The target is Glutathione S-transferase 3, mitochondrial, from Wallemia (possibly just one domain of it).

Target sequence: MNTTTALISLGLPQHYGWVGLAASSTFFLNVFQMLNVVKARKRANIQYPQLYADKAQIDANKDAYIFNCAQRAHMNTTESASYFLFTLLWSGLKYPQTAAALGFAWVIGRVFYTLGYSTGQPEKRSWGFLSSASFMSLGGLSAWSAIQIILEQN

Starting minibinder sequence: SDDPDDEMNEAVGEFQVDFMFAMHVVIMKLLGGKDKEKVWKAFKAFFQAAQDDEHMGDQIAFDIDDDFWDKLDKKVMAVDYQ

Structure prediction before any mutation:
Amino acid sequence: MNTTTALISLGLPQHYGWVGLAASSTFFLNVFQMLNVVKARKRANIQYPQLYADKAQIDANKDAYIFNCAQRAHMNTTESASYFLFTLLWSGLKYPQTAAALGFAWVIGRVFYTLGYSTGQPEKRSWGFLSSASFMSLGGLSAWSAIQIILEQN
Amino acid sequence: SDDPDDEMNEAVGEFQVDFMFAMHVVIMKLLGGKDKEKVWKAFKAFFQAAQDDEHMGDQIAFDIDDDFWDKLDKKVMAVDYQ
Repeated sequence: MNTTTALISLGLPQHYGWVGLAASSTFFLNVFQMLNVVKARKRANIQYPQLYADKAQIDANKDAYIFNCAQRAHMNTTESASYFLFTLLWSGLKYPQTAAALGFAWVIGRVFYTLGYSTGQPEKRSWGFLSSASFMSLGGLSAWSAIQIILEQN
Repeated sequence: SDDPDDEMNEAVGEFQVDFMFAMHVVIMKLLGGKDKEKVWKAFKAFFQAAQDDEHMGDQIAFDIDDDFWDKLDKKVMAVDYQ
């Protein structure tokens, strides 16, 4: 018995492996963002355990502001990750191909979000609007999926 | 333009307008096409508040200025749901 046959026997839909791959890619996104922060921290000479540069450090060194931007990009992504993962995995149970596509789009968009934010010009985080669009779409699809399942049970 | 990112910024701005318009259209269809002006006012008020919130505005990554809302308003007002 191969793994695919076992997954279908457990009730997972066809193509759910793609949903899982999209979810797994968030680990590598997190590594990318962590490394981006580490680089910005070294350039700005900001010591641990300081999470964000203070006003005096920013006034003295533009690199300290860029460090705060990189940190915001990472932490903002982490703040939304649980909602992203739930909406992805839940939507994927009923709409695996659509959910997986939105999941990959979110991750790709978050790479551009991080790159734009890390220029030190926060407005350029909009380069990653694809991730915002994907996340809102997953939110809607997740709620729609739950409603349809409820209606099918009644 | 002196900013080498101008083509990227323009493409993102167009996508933002188009996506937000599509979202409004979906909401209108779910509501049976009724009360477009009320729905638009509530929609706009919500996202303007989200834009101004330190957390949600950071998260949503809008490139919003007066031009964005004018473009979106024109698209919204052009649709007839009768």

All structures and binding outcomes here are computed predictions, not measurements.

F15A+D58N gives a predicted loss against the starting design. Phe15, in the binder's first helix, rests against the target's Phe129, Leu130 and Ala133, whereas alanine reaches only Phe129. Asp58, in the third helix, forms salt bridges with the target's Arg72 and Arg125 and a hydrogen bond with Tyr117. Neutral asparagine still hydrogen bonds to Arg125 but gives up those interactions, and the binder's Gln59 stops hydrogen bonding to the target's Asn76. Less hydrophobic contact and the missing charge could both contribute.

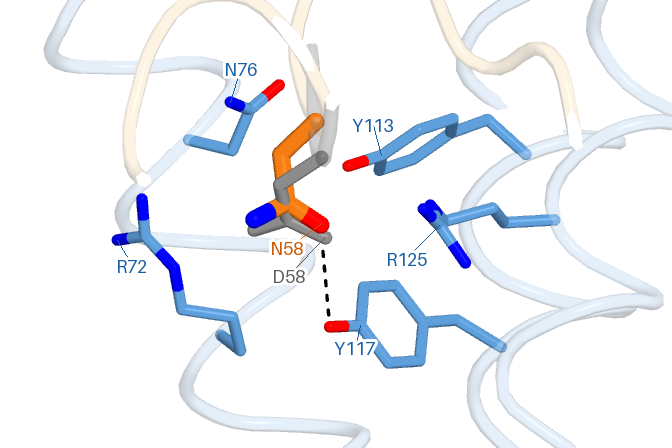
D58N among the target's Arg72, Asn76, Tyr113, Tyr117 and Arg125, with the old side chain gray, the new one orange and target residues blue. Only one of the repeated predictions is pictured each time, with dashes for its possible hydrogen bonds; a bond that most other predictions lack is treated as absent in the text.

F68Q is predicted to be neutral. Position 68 is in the binder's fourth helix, and neither the aromatic ring nor the polar amide makes lasting contact with the target, which probably explains the tolerance. A few contacts shift elsewhere without a net effect, and the starting design remains the running best.

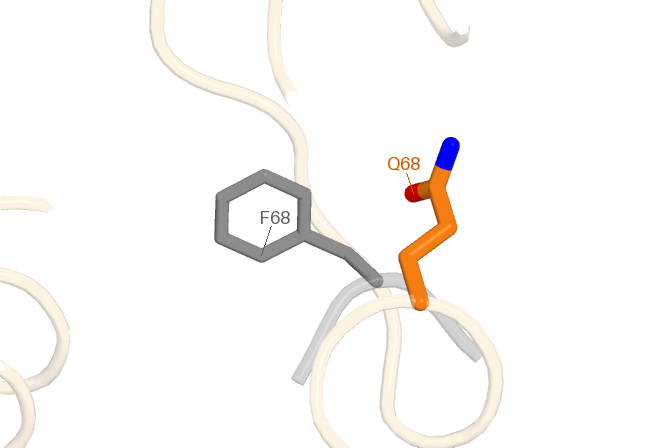
F68Q, with no target residue near enough to be drawn.

With V12L, computed binding goes down. The binder's Val12, in the first helix, sits against the target's Ser126, while the longer leucine leans on Trp127 instead. The binder's Asn9 also loses its hydrogen bond to Trp127, and Phe15 comes away from the target's Ala133. The spot seems to suit a compact side chain, with extra length disturbing the neighbors along the helix.

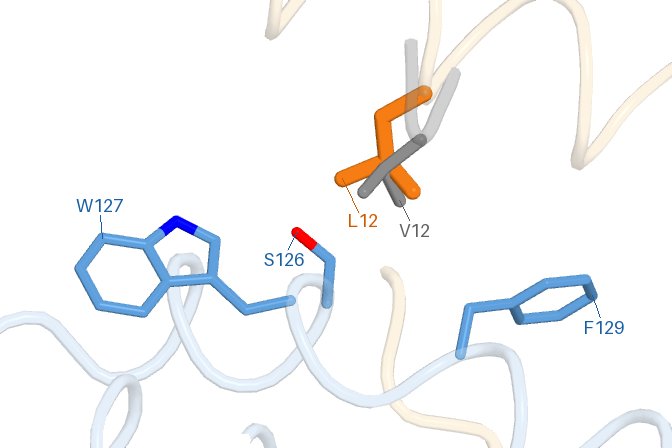
V12L beside the target's Ser126, Trp127 and Phe129.

I60E+F62Y produces a large predicted loss, and the binder can no longer be placed reliably on the target. In the running best, Ile60 of the third helix hydrogen bonds through its backbone to the target's Ser132, and Phe62 in the following loop lies against the target's Phe129. The edits bring a charge and a hydroxyl to a mostly nonpolar surface, which may be costly, though their effects can't be separated.

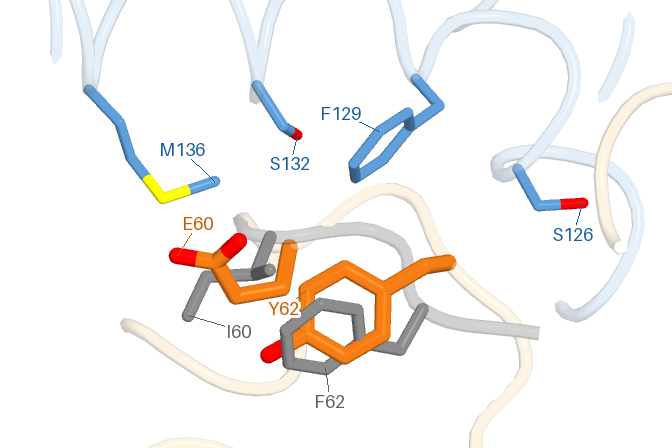
I60E+F62Y near the target's Ser126, Phe129, Ser132 and Met136.

D5N+M8Q is predicted to bind far worse, with no dependable model of the complex. Both residues are early in the binder's first helix, where Asp5 forms a salt bridge with the target's Lys124 and joins Met8 in covering the target's Trp127. Asparagine lacks the charge, and glutamine is a more polar partner for an indole ring than methionine. Either edit, or both, could be loosening this end of the helix.

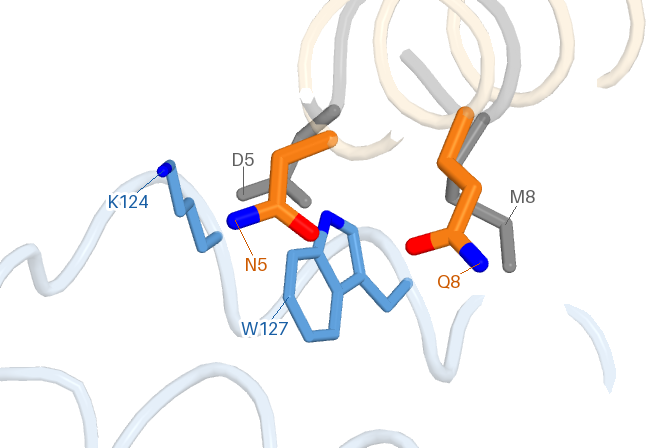
D5N+M8Q next to the target's Lys124 and Trp127.

For Q16A+D63R, computed binding goes down sharply, and the binder's position becomes uncertain. Gln16, in its first helix, normally contacts the target's Phe129, while Asp63 in the loop only grazes the target's Ser126. Alanine offers less surface to the ring, and arginine reverses a charge in the neighborhood of the target's Arg125. Lost packing and repulsion are both plausible, but there are no trustworthy new contacts to decide between them.

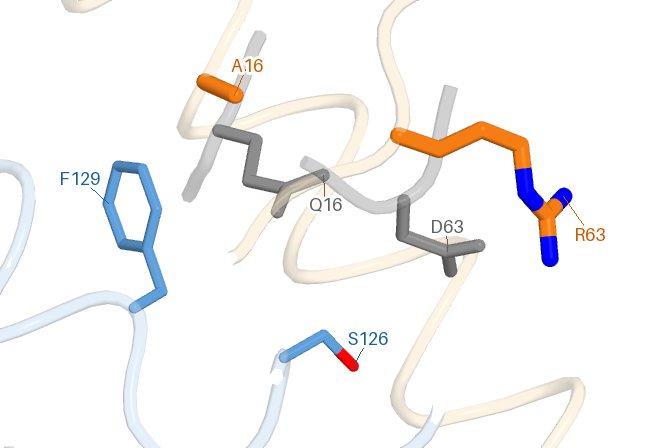
Q16A+D63R with the target's Ser126 and Phe129.

D58P is predicted to be deleterious. Proline in the binder's third helix touches the target's Tyr113 and makes a backbone hydrogen bond with Arg110, but the salt bridges to Arg72 and Arg125 disappear, along with the bond to Tyr117. The binder's Gly57 and Gln59 also lose hydrogen bonds, to the target's Arg125 and Asn76 respectively. As this edit comes alone, it shows that replacing Asp58 is enough for a predicted loss, although proline changes the backbone as well as the charge.

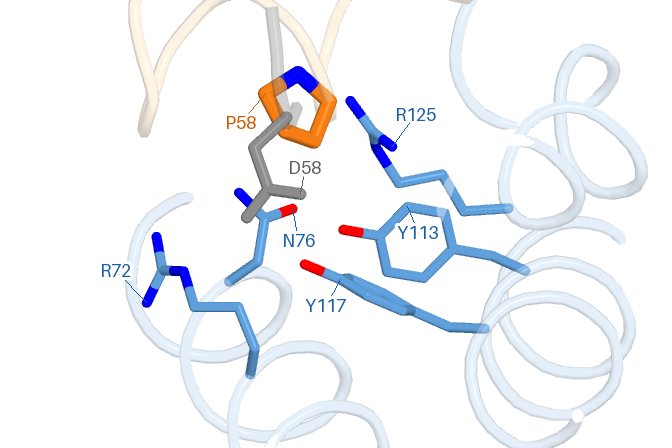
D58P amid the target's Arg72, Asn76, Tyr113, Tyr117 and Arg125.

F15R brings a large predicted loss and leaves no credible binding arrangement. The binder's Phe15 faces a hydrophobic patch made of the target's Phe129, Leu130 and Ala133. Arginine is long enough to reach it, but would probably have to bury a charge with no partner. Together with the earlier variant containing alanine, this suggests the position needs a side chain that is both bulky and nonpolar.

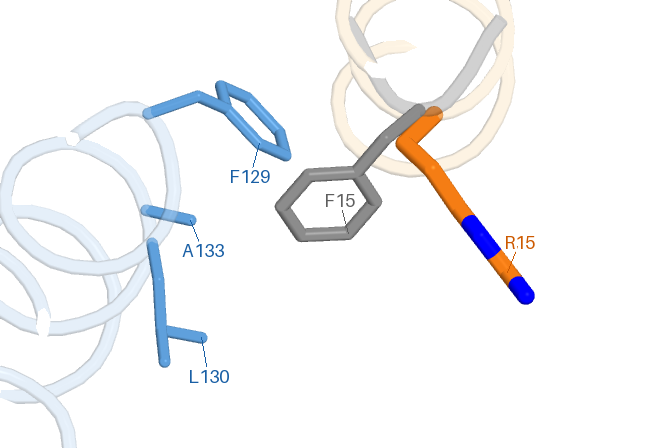
F15R facing the target's Phe129, Leu130 and Ala133.

F21H+I60L is predicted to bind better and becomes the running best, so both edits carry forward. Position 21, in the binder's first helix, has no persistent target contact before or after. Leucine at 60 keeps the backbone hydrogen bond to the target's Ser132 and adds packing against Met136, while the binder's Asp58 gains a hydrogen bond to the target's Asn76. Leucine's different branching may fit this surface better, but neither edit is tested alone, and an indirect effect of His21 remains possible.

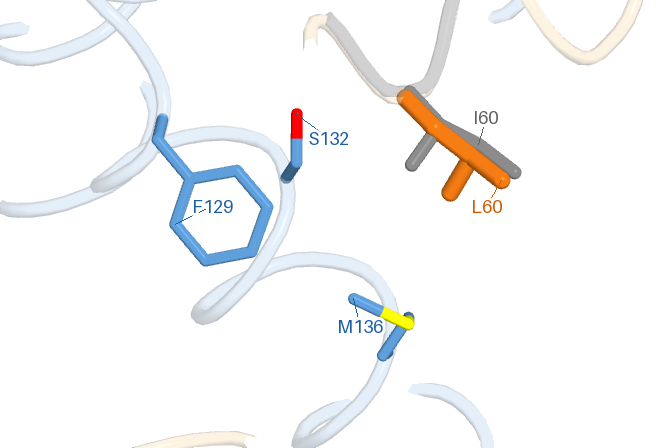
I60L alongside the target's Phe129, Ser132 and Met136.

With F47Y, the result is a predicted loss. This residue in the binder's second helix contacts the target's Met136 as either phenylalanine or tyrosine, so the contacts don't explain the outcome. One possibility is that the added hydroxyl is poorly accommodated in nonpolar surroundings.

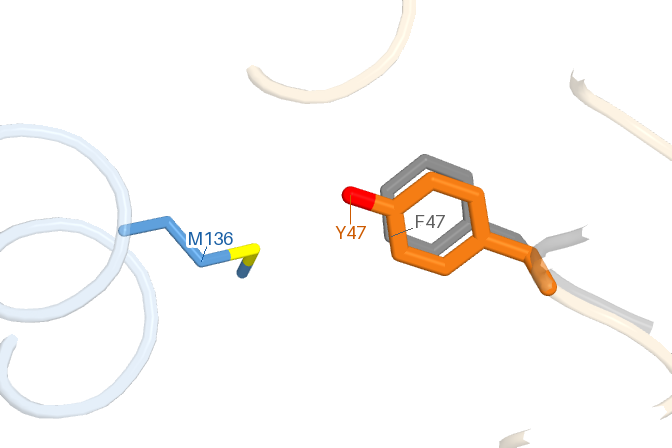
F47Y against the target's Met136.

D58M is predicted to be strongly deleterious. Methionine still touches the target's Arg72 and keeps the backbone hydrogen bond to Tyr113, but it cannot replace aspartate's salt bridges or its hydrogen bonds to Asn76 and Tyr117. On either side, the binder's Gly57 loses its bond to the target's Arg125, and Gln59 loses its side-chain bond to Arg110. Simply filling this positively charged site appears to be a poor substitute for matching its charge.

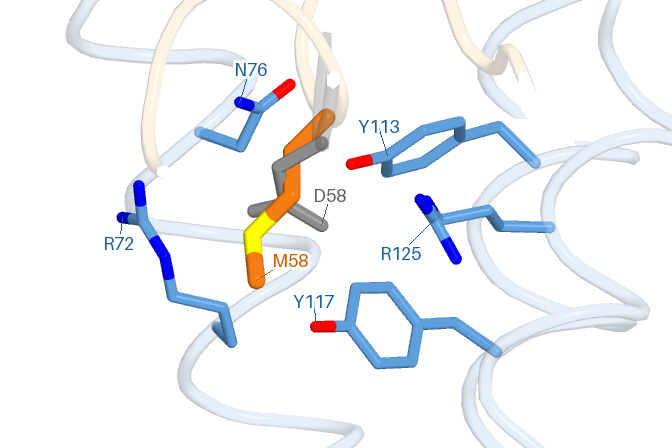
D58M surrounded by the target's Arg72, Asn76, Tyr113, Tyr117 and Arg125.

Computed binding goes down steeply with D58F. The binder shifts, and the new ring ends up against the target's Phe135 and Met136, with its backbone bonded to Ser132. The binder's Glu54 takes over part of aspartate's former role, forming a salt bridge with the target's Arg72 and a hydrogen bond with Tyr117. That another acid moves in supports the idea that the site favors a carboxylate, though the rearrangement falls well short of compensating.

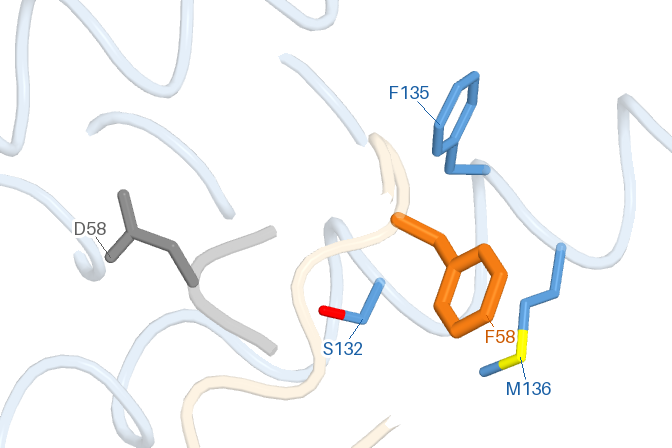
D58F with the target's Ser132, Phe135 and Met136, the old binder overlaid on the new pose.

L30E is predicted to bind much worse. Leu30, late in the binder's first helix, only brushes the target's Trp144, and glutamate makes no stable target contact. Farther along the interface, the binder's Phe15 loses touch with the target's Leu130. These modest differences don't readily account for so large an effect. The new charge may disturb the binder's own packing or the way the helix is seated.

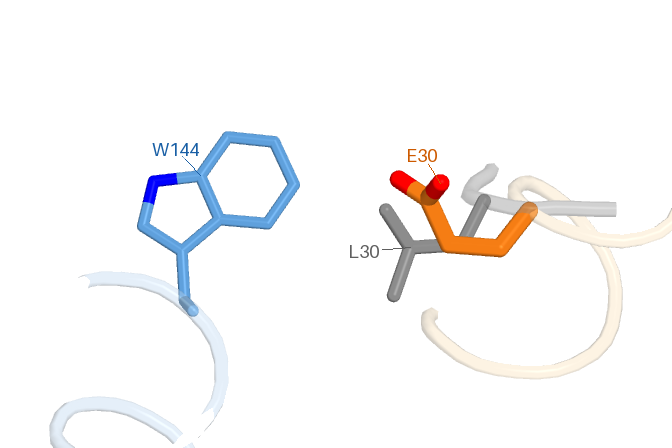
L30E near the target's Trp144.

Q16L+D58Y gives a large predicted loss, with no convincing placement of the binder. Leucine replaces the glutamine lying against the target's Phe129, and tyrosine replaces the aspartate paired with the target's Arg72 and Arg125. Given the other substitutions at 58, removing that acid could be explanation enough, so little can be concluded about leucine at 16.

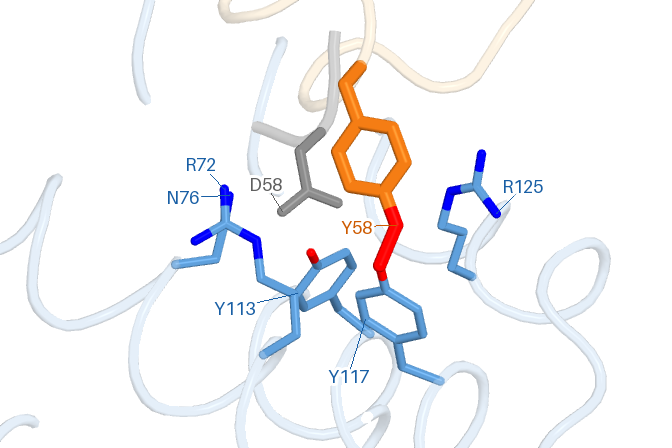
D58Y with the target's Arg72, Asn76, Tyr113, Tyr117 and Arg125.

For L60Q, computed binding goes down heavily, and the modelled complex becomes unreliable. The binder's Leu60 contributes a backbone hydrogen bond to the target's Ser132 and side-chain contact with Met136. Glutamine could in principle make the same backbone bond, so the likelier problem is a polar amide where a hydrocarbon sat. That reading also fits the earlier variant with glutamate here.

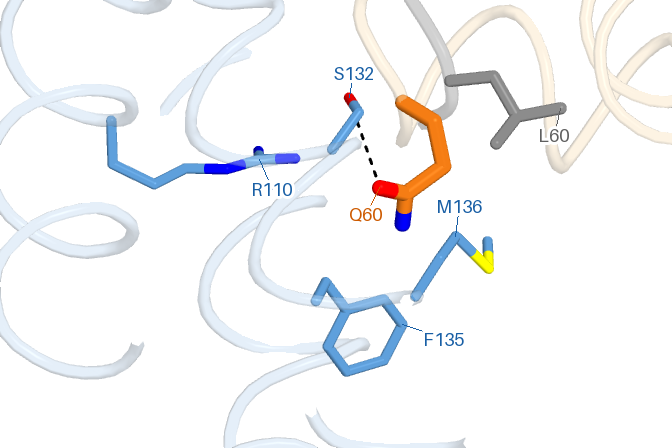
L60Q among the target's Arg110, Ser132, Phe135 and Met136.

E14A leaves computed binding essentially unchanged and is not kept. Although it is next to the binder's Phe15 in the first helix, position 14 does not consistently touch the target with either side chain. Adjacent residues in a helix point in different directions, which is probably why this charge is dispensable.

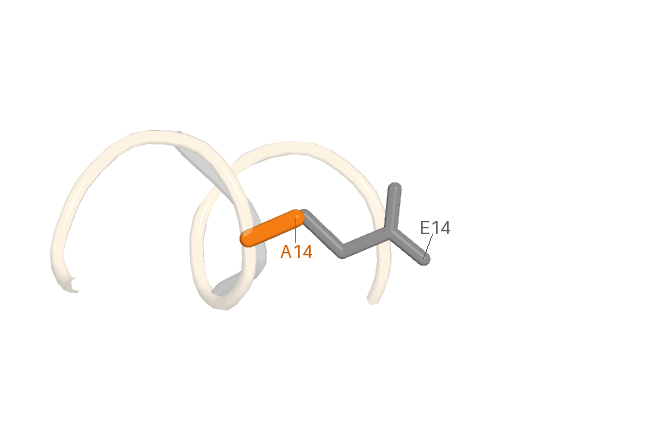
E14A, with no target residue within drawing range.

I64F yields a predicted gain and joins F21H+I60L in the running best. Ile64, in the loop after the binder's third helix, has no regular target contact, but phenylalanine reaches the target's Phe129. The binder's Leu60 now also nestles against the target's Ser132 and Phe135, and its Ala61 against Ser126. In exchange, the binder's Phe19 and Phe47 lose contact with Phe129 and Met136 respectively, and Gln59 drops its backbone bond to Ser132. The new aromatic contact and closer fit of the loop seem to outweigh those costs.

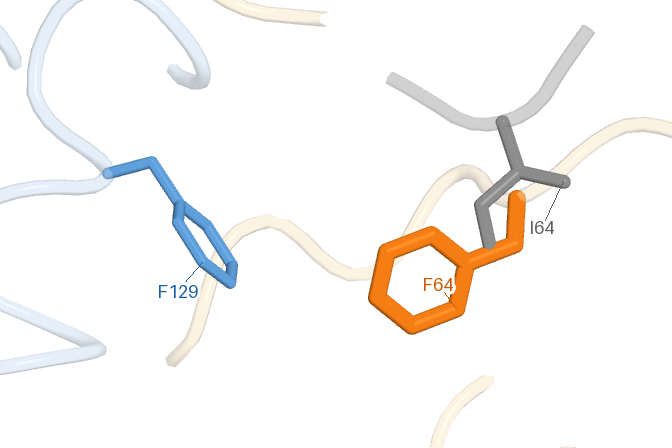
I64F next to the target's Phe129.

F62L is predicted to be beneficial and is carried forward. In the running best, the binder's loop residue Phe62 lies against the target's Phe129 and Met136, whereas leucine only skims Arg125 and Phe129. However, the binder's Phe19 regains Phe129 and its Phe47 regains Met136, restoring the packing lost with I64F. A reasonable inference is that rings at both 62 and 64 crowd this patch, and a smaller nonpolar residue lets the helices settle back.

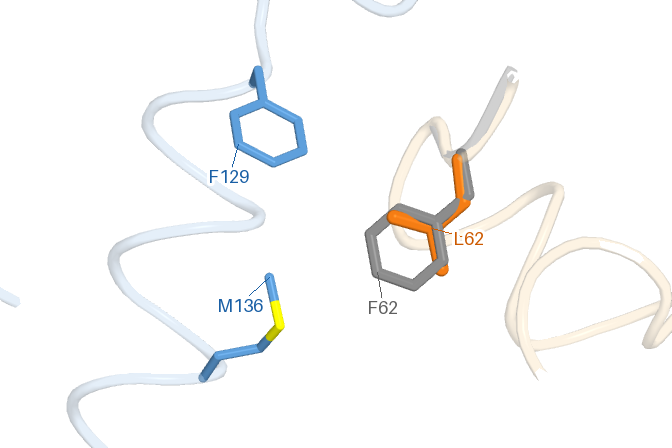
F62L beside the target's Phe129 and Met136.

The overall best is therefore F21H+I60L+F62L+I64F, which has a confidently modelled interface and is predicted to bind far better than the starting design.

Final sequence: SDDPDDEMNEAVGEFQVDFMHAMHVVIMKLLGGKDKEKVWKAFKAFFQAAQDDEHMGDQLALDFDDDFWDKLDKKVMAVDYQ

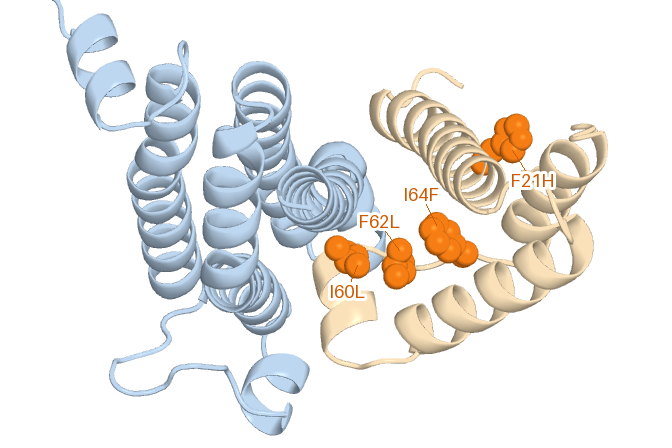
The whole final complex, with the target pale blue, the binder pale orange and side chains that differ from the start as orange spheres.

The predictions favor a binder that combines a charged anchor with well-fitted hydrophobic packing. The anchor is Asp58, set between the target's Arg72 and Arg125 and hydrogen bonded to Tyr117, and every variant replacing it is predicted to bind worse. In the final model it is supported by the binder's Gly57 backbone and Asp63, both engaging Arg125, and by Gln59, which hydrogen bonds to the target's Ser80 and Arg110.

On the target's nonpolar stretch from Phe129 to Met136, the predictions favor phenylalanine at binder positions 15, 47 and 64, and leucine at 60 and, with Phe64 present, at 62. The binder's Phe19 and Met23 also cover this stretch but are never varied. Near the target's Lys124, Ser126 and Trp127, the favored arrangement keeps a compact Val12 and the Asp5 and Met8 pair. Gln16 and Asp63 are only changed alongside other edits, so their individual needs remain uncertain, while positions 14 and 68 tolerate the edits tried.

The things to avoid, by these predictions, are losing the acid at 58, putting charged or polar side chains at 15 or 60, adding a hydroxyl at 47, lengthening 12 and placing an acid at 30, despite how little that position touches the target.